# A minibinder for the strand surface of a bacterial thioesterase domain

The target, a bacterial thioesterase domain-containing protein: MAPSYARTRRSAGWGWYSAPMDMTSRAVTLFNGDTYAQNLGARFVSDTDGVIVIELTVMDDHCNVHGTLHGAVSYGLADIAFAIASNVAGPQAVAIDVHMVYSGSAAAGDTITARCTELRRGRSLATYRSDVTAGDRLIGAFTGTVLIKQDT

The starting design, an 87-residue minibinder: MLDDPNIDEVDIFINPMPVPDGSEIPVLTVQVVLRRLDPESIERALREAVEKARELNVDVKVRLYLLRDGKIIPPGPPYYKRVRRRR

Computed backbone of the complex, before any changes:
Amino acid sequence: MAPSYARTRRSAGWGWYSAPMDMTSRAVTLFNGDTYAQNLGARFVSDTDGVIVIELTVMDDHCNVHGTLHGAVSYGLADIAFAIASNVAGPQAVAIDVHMVYSGSAAAGDTITARCTELRRGRSLATYRSDVTAGDRLIGAFTGTVLIKQDT
Amino acid sequence: MLDDPNIDEVDIFINPMPVPDGSEIPVLTVQVVLRRLDPESIERALREAVEKARELNVDVKVRLYLLRDGKIIPPGPPYYKRVRRRR
């Protein structure tokens, strides 16, 4: 674990507990706690200023009898990235509205990638675009909106 | 739209939507949080969104949300209109 760079109060004065820059992000923590993502076989790739990237190697049990990736799998990967991105960016947020456009297919052996970016963050709502690609080919475009939790 | 007391919040942005030929079409996305289901507010919001899309020469998608007791009630179907003119 590479936690963020920090000074702590436990080290009175000039010290810190000697942690290097904290590389364990909130995104990685959320991803590791997502049992559905783990069971699906997803892997965390990156969090670059809130842009979340995760990937999945397509296996036979992700496909229908014709060897075509189930749409639920590409949707699920996009949704996992969206859940992480939306909850890393600020206060706790819950999904209220999603729309998926399927624009291509994939098969066993392909690696598919979900890349989620913030399109808009307002007062109560934030909207994200999560694109699923197989290599350079777009196979799905996910648009999701969360309700940002207000004062408790 | 924002001077309508029934409108609690409006978010306006472009969603660059993919199309089958691999290109992207910009879609003006207008998300409106309403306090009540008022047909006149809804009609006005839709008209203003379409007018804005025409000014920008883009397609438009409008989503309406109802805010009740701190919760968003799920919207009906989105309003989507192809406003973009061919060049």

The site is a set of target strands and an adjoining loop, where Arg120, Arg123 and Arg129 lie among nonpolar residues, threonines and the acidic Asp97. The binder's first strand runs past these arginines, its second reaches the threonines, and its third and fourth cover the area around target Ile96. All structures and binding outcomes here are computed, and none has been tested by experiment.

Each candidate is made from the best design so far, called the reference, and compared with it. Mutations are always in the binder, and residues numbered 96 or higher belong to the target.

## The first strand and the target's arginines

The first candidate changes glutamate 9 to asparagine and isoleucine 12 to methionine, both in the first strand, and is predicted to bind worse. Glu9 lies against target Arg123 and Ser124, hydrogen bonds to their backbones and forms a salt bridge with the arginine. The shorter, neutral Asn9 keeps only a hydrogen bond to Ser124. Position 12 has little contact in either form, so position 9 is the likelier cause.

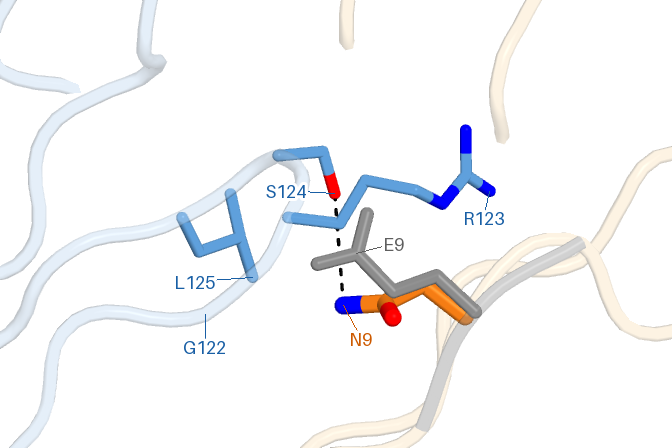
Glutamate 9 to asparagine beside target Arg123 and Ser124, with the old side chain gray, the new one orange and target residues blue. These views use one predicted model apiece and draw its polar contacts as dashes; the text counts only contacts that most of the models share.

With phenylalanine 13 changed to histidine and isoleucine 72 to leucine, predicted binding is far worse. Phe13 rests on target Leu119, Arg120 and Thr127, while Ile72, in the fourth strand, covers Ile96 and Leu147. The candidate cannot be placed reliably on the target. A more polar ring or a differently branched side chain could each spoil the fit.

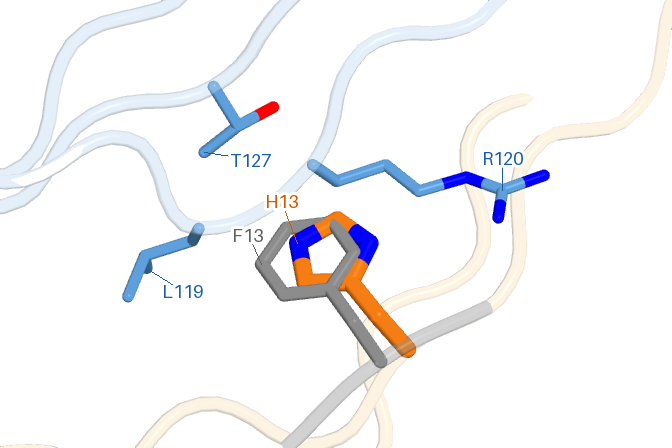
Phenylalanine 13 to histidine, with target Leu119, Arg120 and Thr127.

Mutating aspartate 11 to phenylalanine and phenylalanine 13 to leucine also gives a design predicted to bind far worse. It removes the acid that pairs with target Arg120 along with the neighboring aromatic ring, and no dependable binding geometry emerges. The two effects cannot be separated.

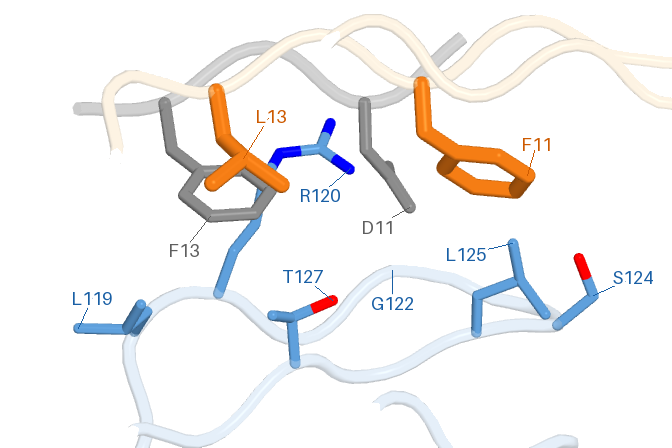
Aspartate 11 to phenylalanine and phenylalanine 13 to leucine, near target Leu119, Arg120, Leu125 and Thr127.

A candidate carrying aspartate 8 to tyrosine and asparagine 15 to alanine is predicted to bind worse. Tyr8 cannot reproduce the salt bridge to target Arg123. Ala15 lacks the amide that hydrogen bonds to Arg129 and Thr143, and it only grazes Leu119. Binder Pro18 also trades target Leu138 for Val101. Either loss of polar contact along the first strand could explain the decline.

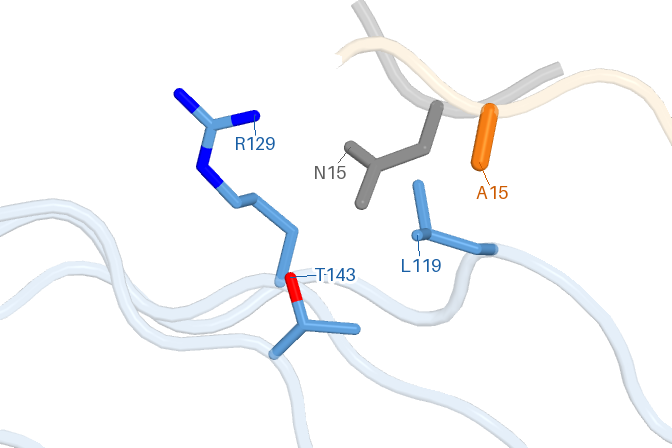
Asparagine 15 to alanine, with target Leu119, Arg129 and Thr143.

Changing proline 16 to tyrosine leaves predicted binding about the same. This first-strand position hydrogen bonds to target Arg129 through its backbone, which either residue can supply. New contacts from binder Pro18 to Val101 and from Ile72 to Leu125 bring no evident advantage, and the mutation is not kept.

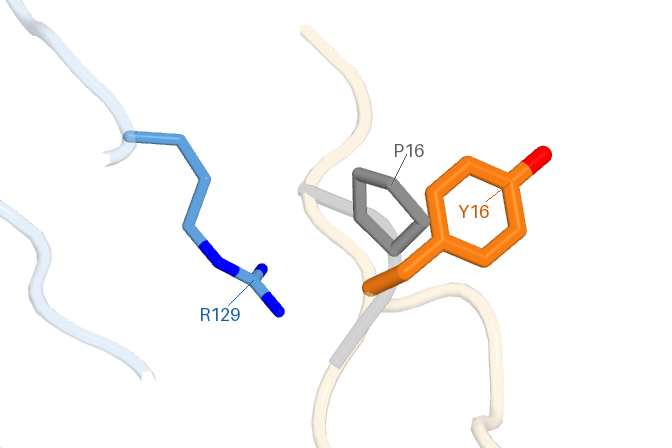
Proline 16 to tyrosine beside target Arg129.

## The rim of the interface and the scaffold behind it

Lysine 52 to leucine, in the binder's helix, makes predicted binding worse. Neither side chain has a lasting contact with the target, yet binder Glu9 loses its salt bridge to Arg123. The effect is presumably indirect, and the contacts do not reveal its route.

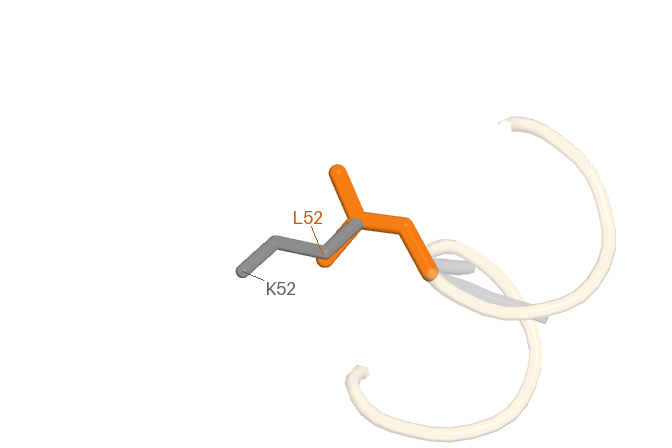
Lysine 52 to leucine, with no target residue close enough to be drawn.

When isoleucine 12 goes to tyrosine and glycine 70 to isoleucine, the design is predicted to bind far worse. Ile12 only brushes target Arg120 and Gly70 sits in a loop without steady target contact, but the candidate has no reliable placement. Glycine permits backbone angles that isoleucine resists, so strain in the binder is one possibility, as is crowding by Tyr12.

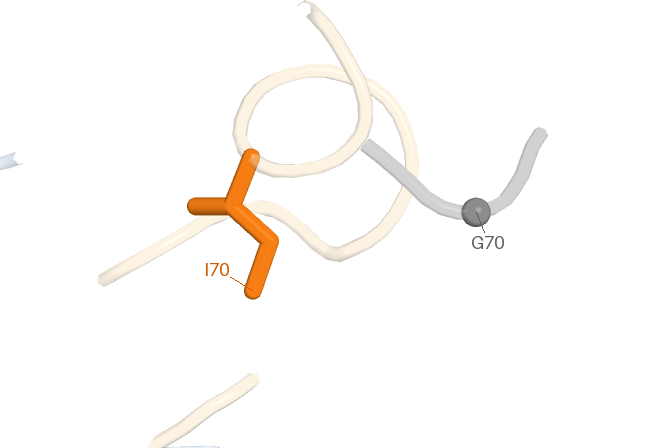
Glycine 70 to isoleucine, overlaid on the reference pose, with no target residue near enough to draw.

The next candidate combines glutamate 24 to glutamine, in the second strand, with proline 39 to lysine, in the helix, and is predicted to bind better. Glu24 hardly meets target Arg129, despite their opposite charges, whereas Gln24 hydrogen bonds to it and lies against Leu138. Binder Pro18 gains contacts with Val101 and Ser103, although Gln31 loses its bond to Thr145. Position 39 stays off the target, but removing a proline could affect the helix, so the credit cannot be assigned. Both mutations enter the reference.

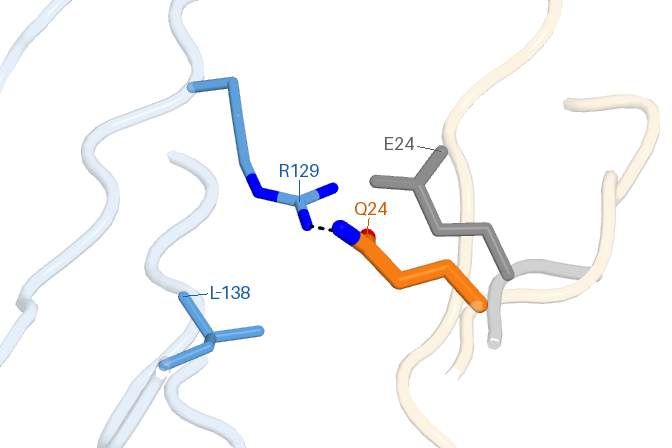
Glutamate 24 to glutamine, with target Arg129 and Leu138.

## Charged contacts and the target's loop

Aspartate 11 to asparagine, on its own, yields a candidate predicted to bind better, and it becomes the reference. Asn11 still rests against target Arg120 but gives up the salt bridge. Elsewhere, binder Met17 meets Val101 and Gln31 recovers its bond to Thr145. The charge appears dispensable here, and a neutral side chain of similar size may let the strand settle more favorably.

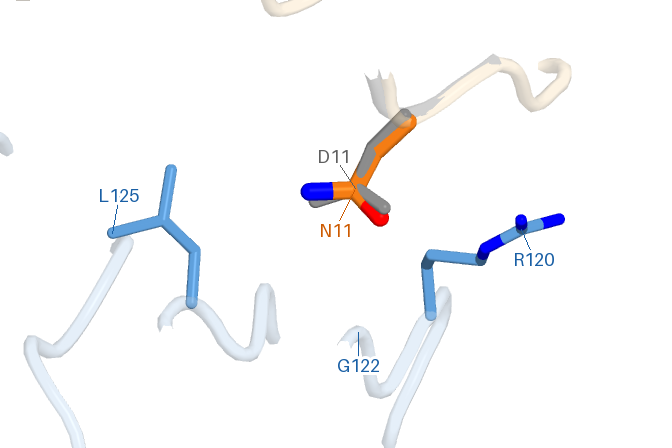
Aspartate 11 to asparagine, with target Arg120, Gly122 and Leu125.

Pairing proline 16 to tyrosine with arginine 63 to glutamine makes no appreciable difference to predicted binding, so the reference stands. Tyr16 again keeps the backbone bond to target Arg129. In the third strand, Gln63 loses the salt bridge to Asp97, and binder Met17 also leaves Val101, apparently at little net cost.

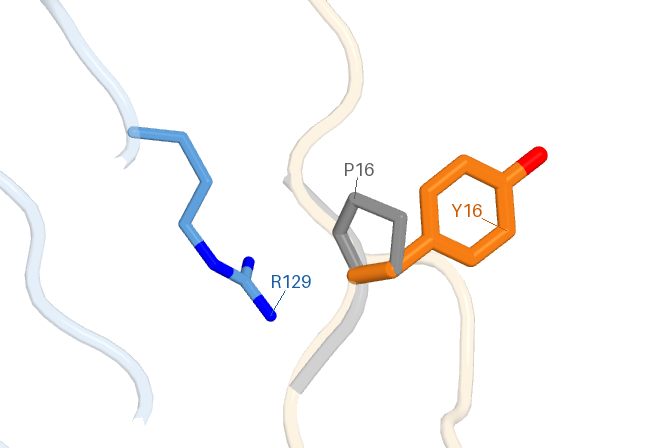
Proline 16 to tyrosine, shown with target Arg129.

Predicted binding is far worse after glutamate 9 to lysine and glutamine 31 to methionine. Lys9 puts a positive charge where Glu9 bonded to the target loop bearing Arg123. Met31, in the second strand, lacks the amide that bonded to Thr127 and Thr145. Both are plausible liabilities, though the modelled complex is too uncertain to show new contacts.

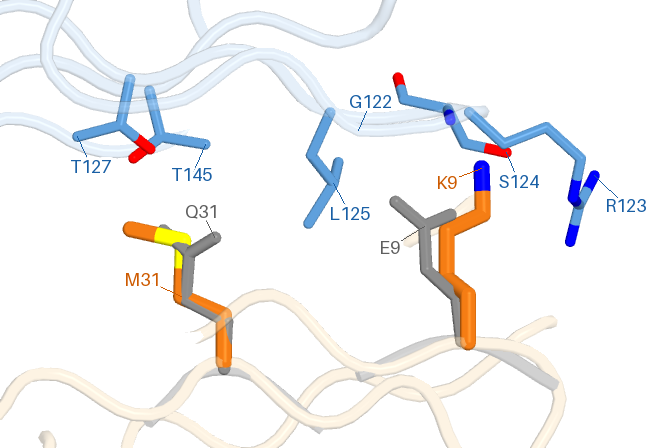
Glutamate 9 to lysine and glutamine 31 to methionine, overlaid on the reference pose, with target Arg123, Ser124, Thr127 and Thr145.

A candidate with only glutamate 9 to glutamine is predicted to bind worse. Gln9 still touches target Arg123 and bonds to Ser124, but loses the bond to the Arg123 backbone. The backbone of binder Asp8 also loses its bond to that arginine. Since glutamine nearly matches glutamate in size, the loop seems to prefer a carboxylate, whose oxygens can both accept hydrogen bonds.

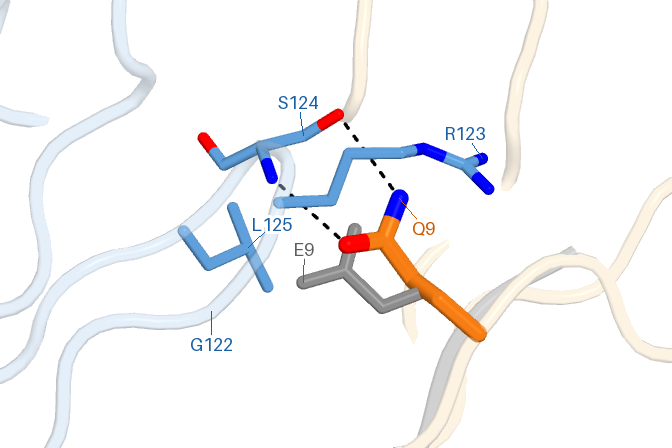
Glutamate 9 to glutamine beside target Gly122, Arg123, Ser124 and Leu125.

Changing glutamate 9 to tyrosine and glutamine 31 to tyrosine produces a design predicted to bind far worse. No convincing arrangement on the target is found. Bulky rings probably cannot reproduce the hydrogen bonds that the flexible originals make to the target's loop and threonines, but the share of each mutation is unknown.

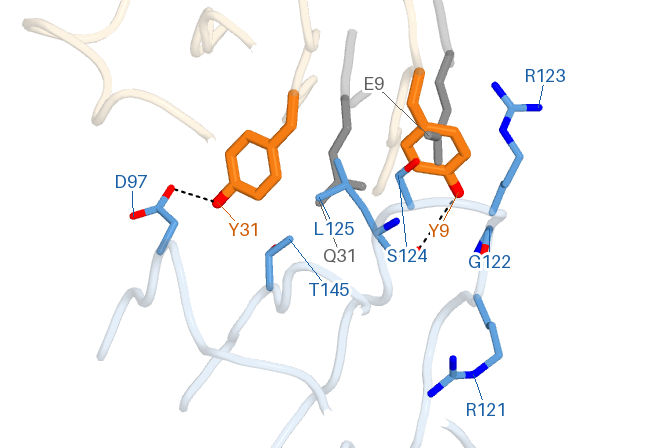
Glutamate 9 to tyrosine and glutamine 31 to tyrosine, near target Asp97, Arg123, Ser124 and Thr145.

## The Ile96 and Asp97 patch and the strand contacts beyond it

Aspartate 8 to glutamate with tyrosine 65 to alanine leaves the binder predicted to bind far worse. Glu8 preserves the backbone bond and salt bridge to target Arg123. Tyr65, in the third strand, covers Ile96, Asp97 and Leu125 and hydrogen bonds to Asp97, and alanine does none of this. The contacts point to the missing tyrosine, although it is not tested alone.

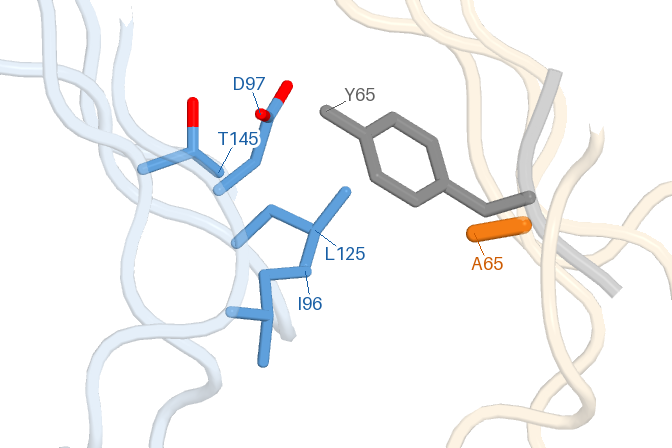
Tyrosine 65 to alanine, with target Ile96, Asp97, Leu125 and Thr145.

With glutamine 24 changed to asparagine and tyrosine 65 to leucine, the candidate is predicted to bind worse. The shorter Asn24 loses the hydrogen bond to target Arg129. Leu65 only skims Ile96 and Leu125 and has no hydroxyl for Asp97. Binder Met17 and Pro18 also lose Val101 and Ser103, respectively. Reach may matter at both mutated positions.

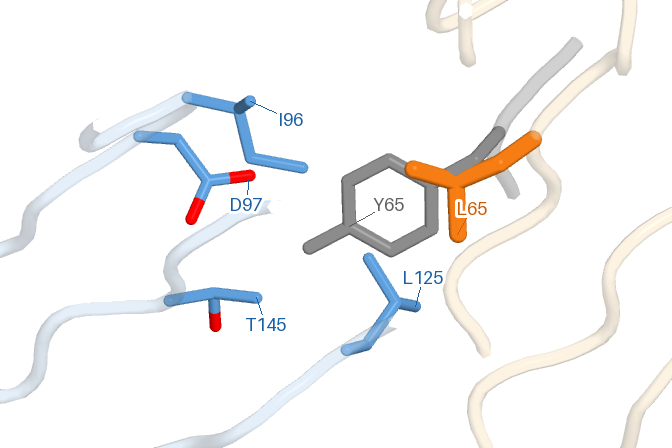
Tyrosine 65 to leucine, with target Ile96, Asp97, Leu125 and Thr145.

Combining glutamate 9 to asparagine with asparagine 11 to aspartate makes predicted binding far worse. Asn9 scarcely reaches target Arg123 and Ser124, and the restored salt bridge from Asp11 to Arg120 does not compensate. This agrees with the single mutations, which favor glutamate at position 9 and asparagine at position 11.

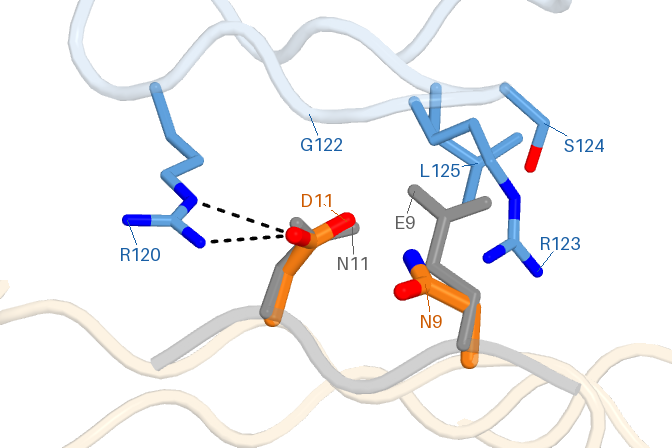
Glutamate 9 to asparagine and asparagine 11 to aspartate, with target Arg120, Arg123 and Ser124.

A design bearing aspartate 8 to glutamate and glutamate 9 to lysine is likewise predicted to bind far worse. Both original residues engage target Arg123, and the candidate has no trustworthy placement. Because Glu8 keeps its contacts in an earlier candidate, the likelier problem is Lys9, which cannot accept the loop's hydrogen bonds and may repel the arginine.

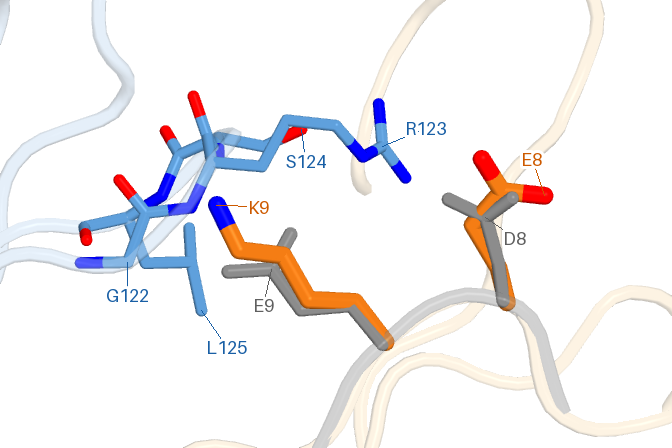
Aspartate 8 to glutamate and glutamate 9 to lysine, overlaid on the reference pose, with target Arg123 and Ser124.

Arginine 63 to glutamine alone leaves predicted binding essentially unchanged and is not carried forward. The salt bridge to target Asp97 gives way to a marginal contact. This ion pair seems to contribute little, perhaps because water competes well for both charges.

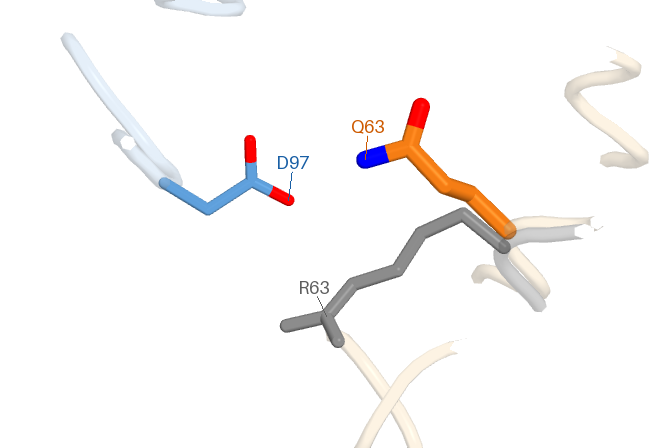
Arginine 63 to glutamine beside target Asp97.

Mutating methionine 17 to glutamine, in the first strand, and proline 75 to glutamine, in a loop, gives a candidate predicted to bind better, and both mutations are kept. Neither glutamine holds a steady target contact, and the contacts of Met17 with Val101 and Pro18 with Ser103 disappear. However, binder Glu9 gains a hydrogen bond to the Leu125 backbone, and Pro74 settles against Asp97. A small shift in the binder's seating could account for this, and either mutation might cause it.

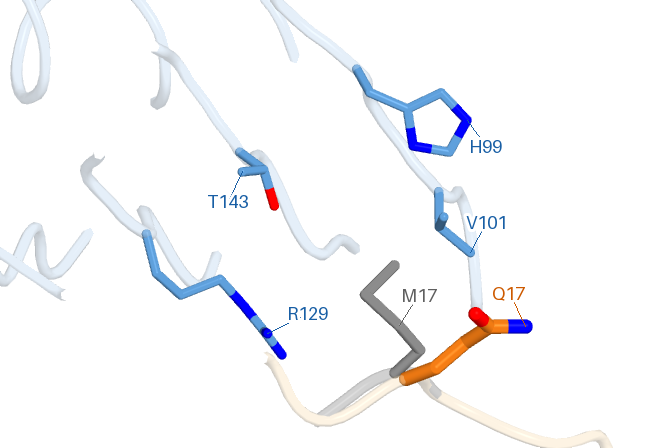
Methionine 17 to glutamine, with target His99, Val101, Arg129 and Thr143.

## The whole interface

The best design overall carries aspartate 11 to asparagine, methionine 17 to glutamine, glutamate 24 to glutamine, proline 39 to lysine and proline 75 to glutamine. It is predicted to bind far better than the starting design, and its interface is modelled with confidence.

Its sequence is: MLDDPNIDEVNIFINPQPVPDGSQIPVLTVQVVLRRLDKESIERALREAVEKARELNVDVKVRLYLLRDGKIIPQGPPYYKRVRRRR

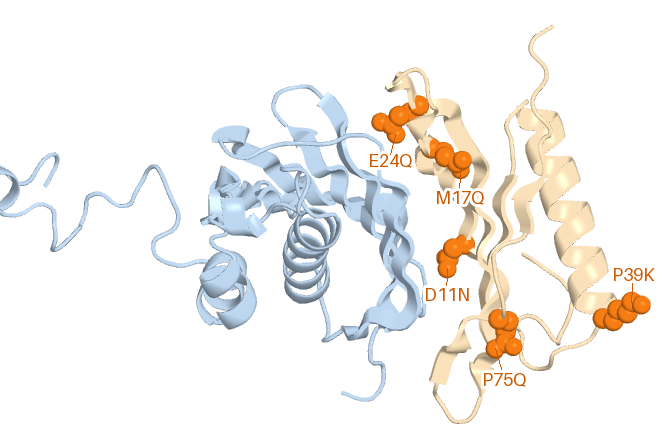
The final complex, with the target pale blue, the binder pale orange and side chains that differ from the start as orange spheres.

The predictions favor a binder that follows the target's arginines with well-placed hydrogen bonds. The clearest preferences are glutamate at position 9, for the backbone from target Arg123 to Leu125, and neutral asparagine at position 11, against Arg120. The modelled interface also uses an acid at position 8 for Arg123, and amides at positions 15, 24 and 31 for Arg129 and the threonines.

For packing, the predictions favor keeping aromatic Phe13 over target Leu119, and Tyr65 over Ile96 with its hydroxyl toward Asp97, supported by nonpolar Pro18 and Ile72. Support for all but positions 9 and 11 comes from contacts or paired mutations and is less certain. Position 16 tolerates tyrosine and position 63 glutamine.

The changes to avoid, by these predictions, are shortening, neutralizing or reversing the charge of Glu9, shrinking the aromatic residues, and removing the amides at positions 15 and 31. A salt bridge is not automatically an asset on this surface, and positions away from the target, such as Lys52, can still alter predicted binding.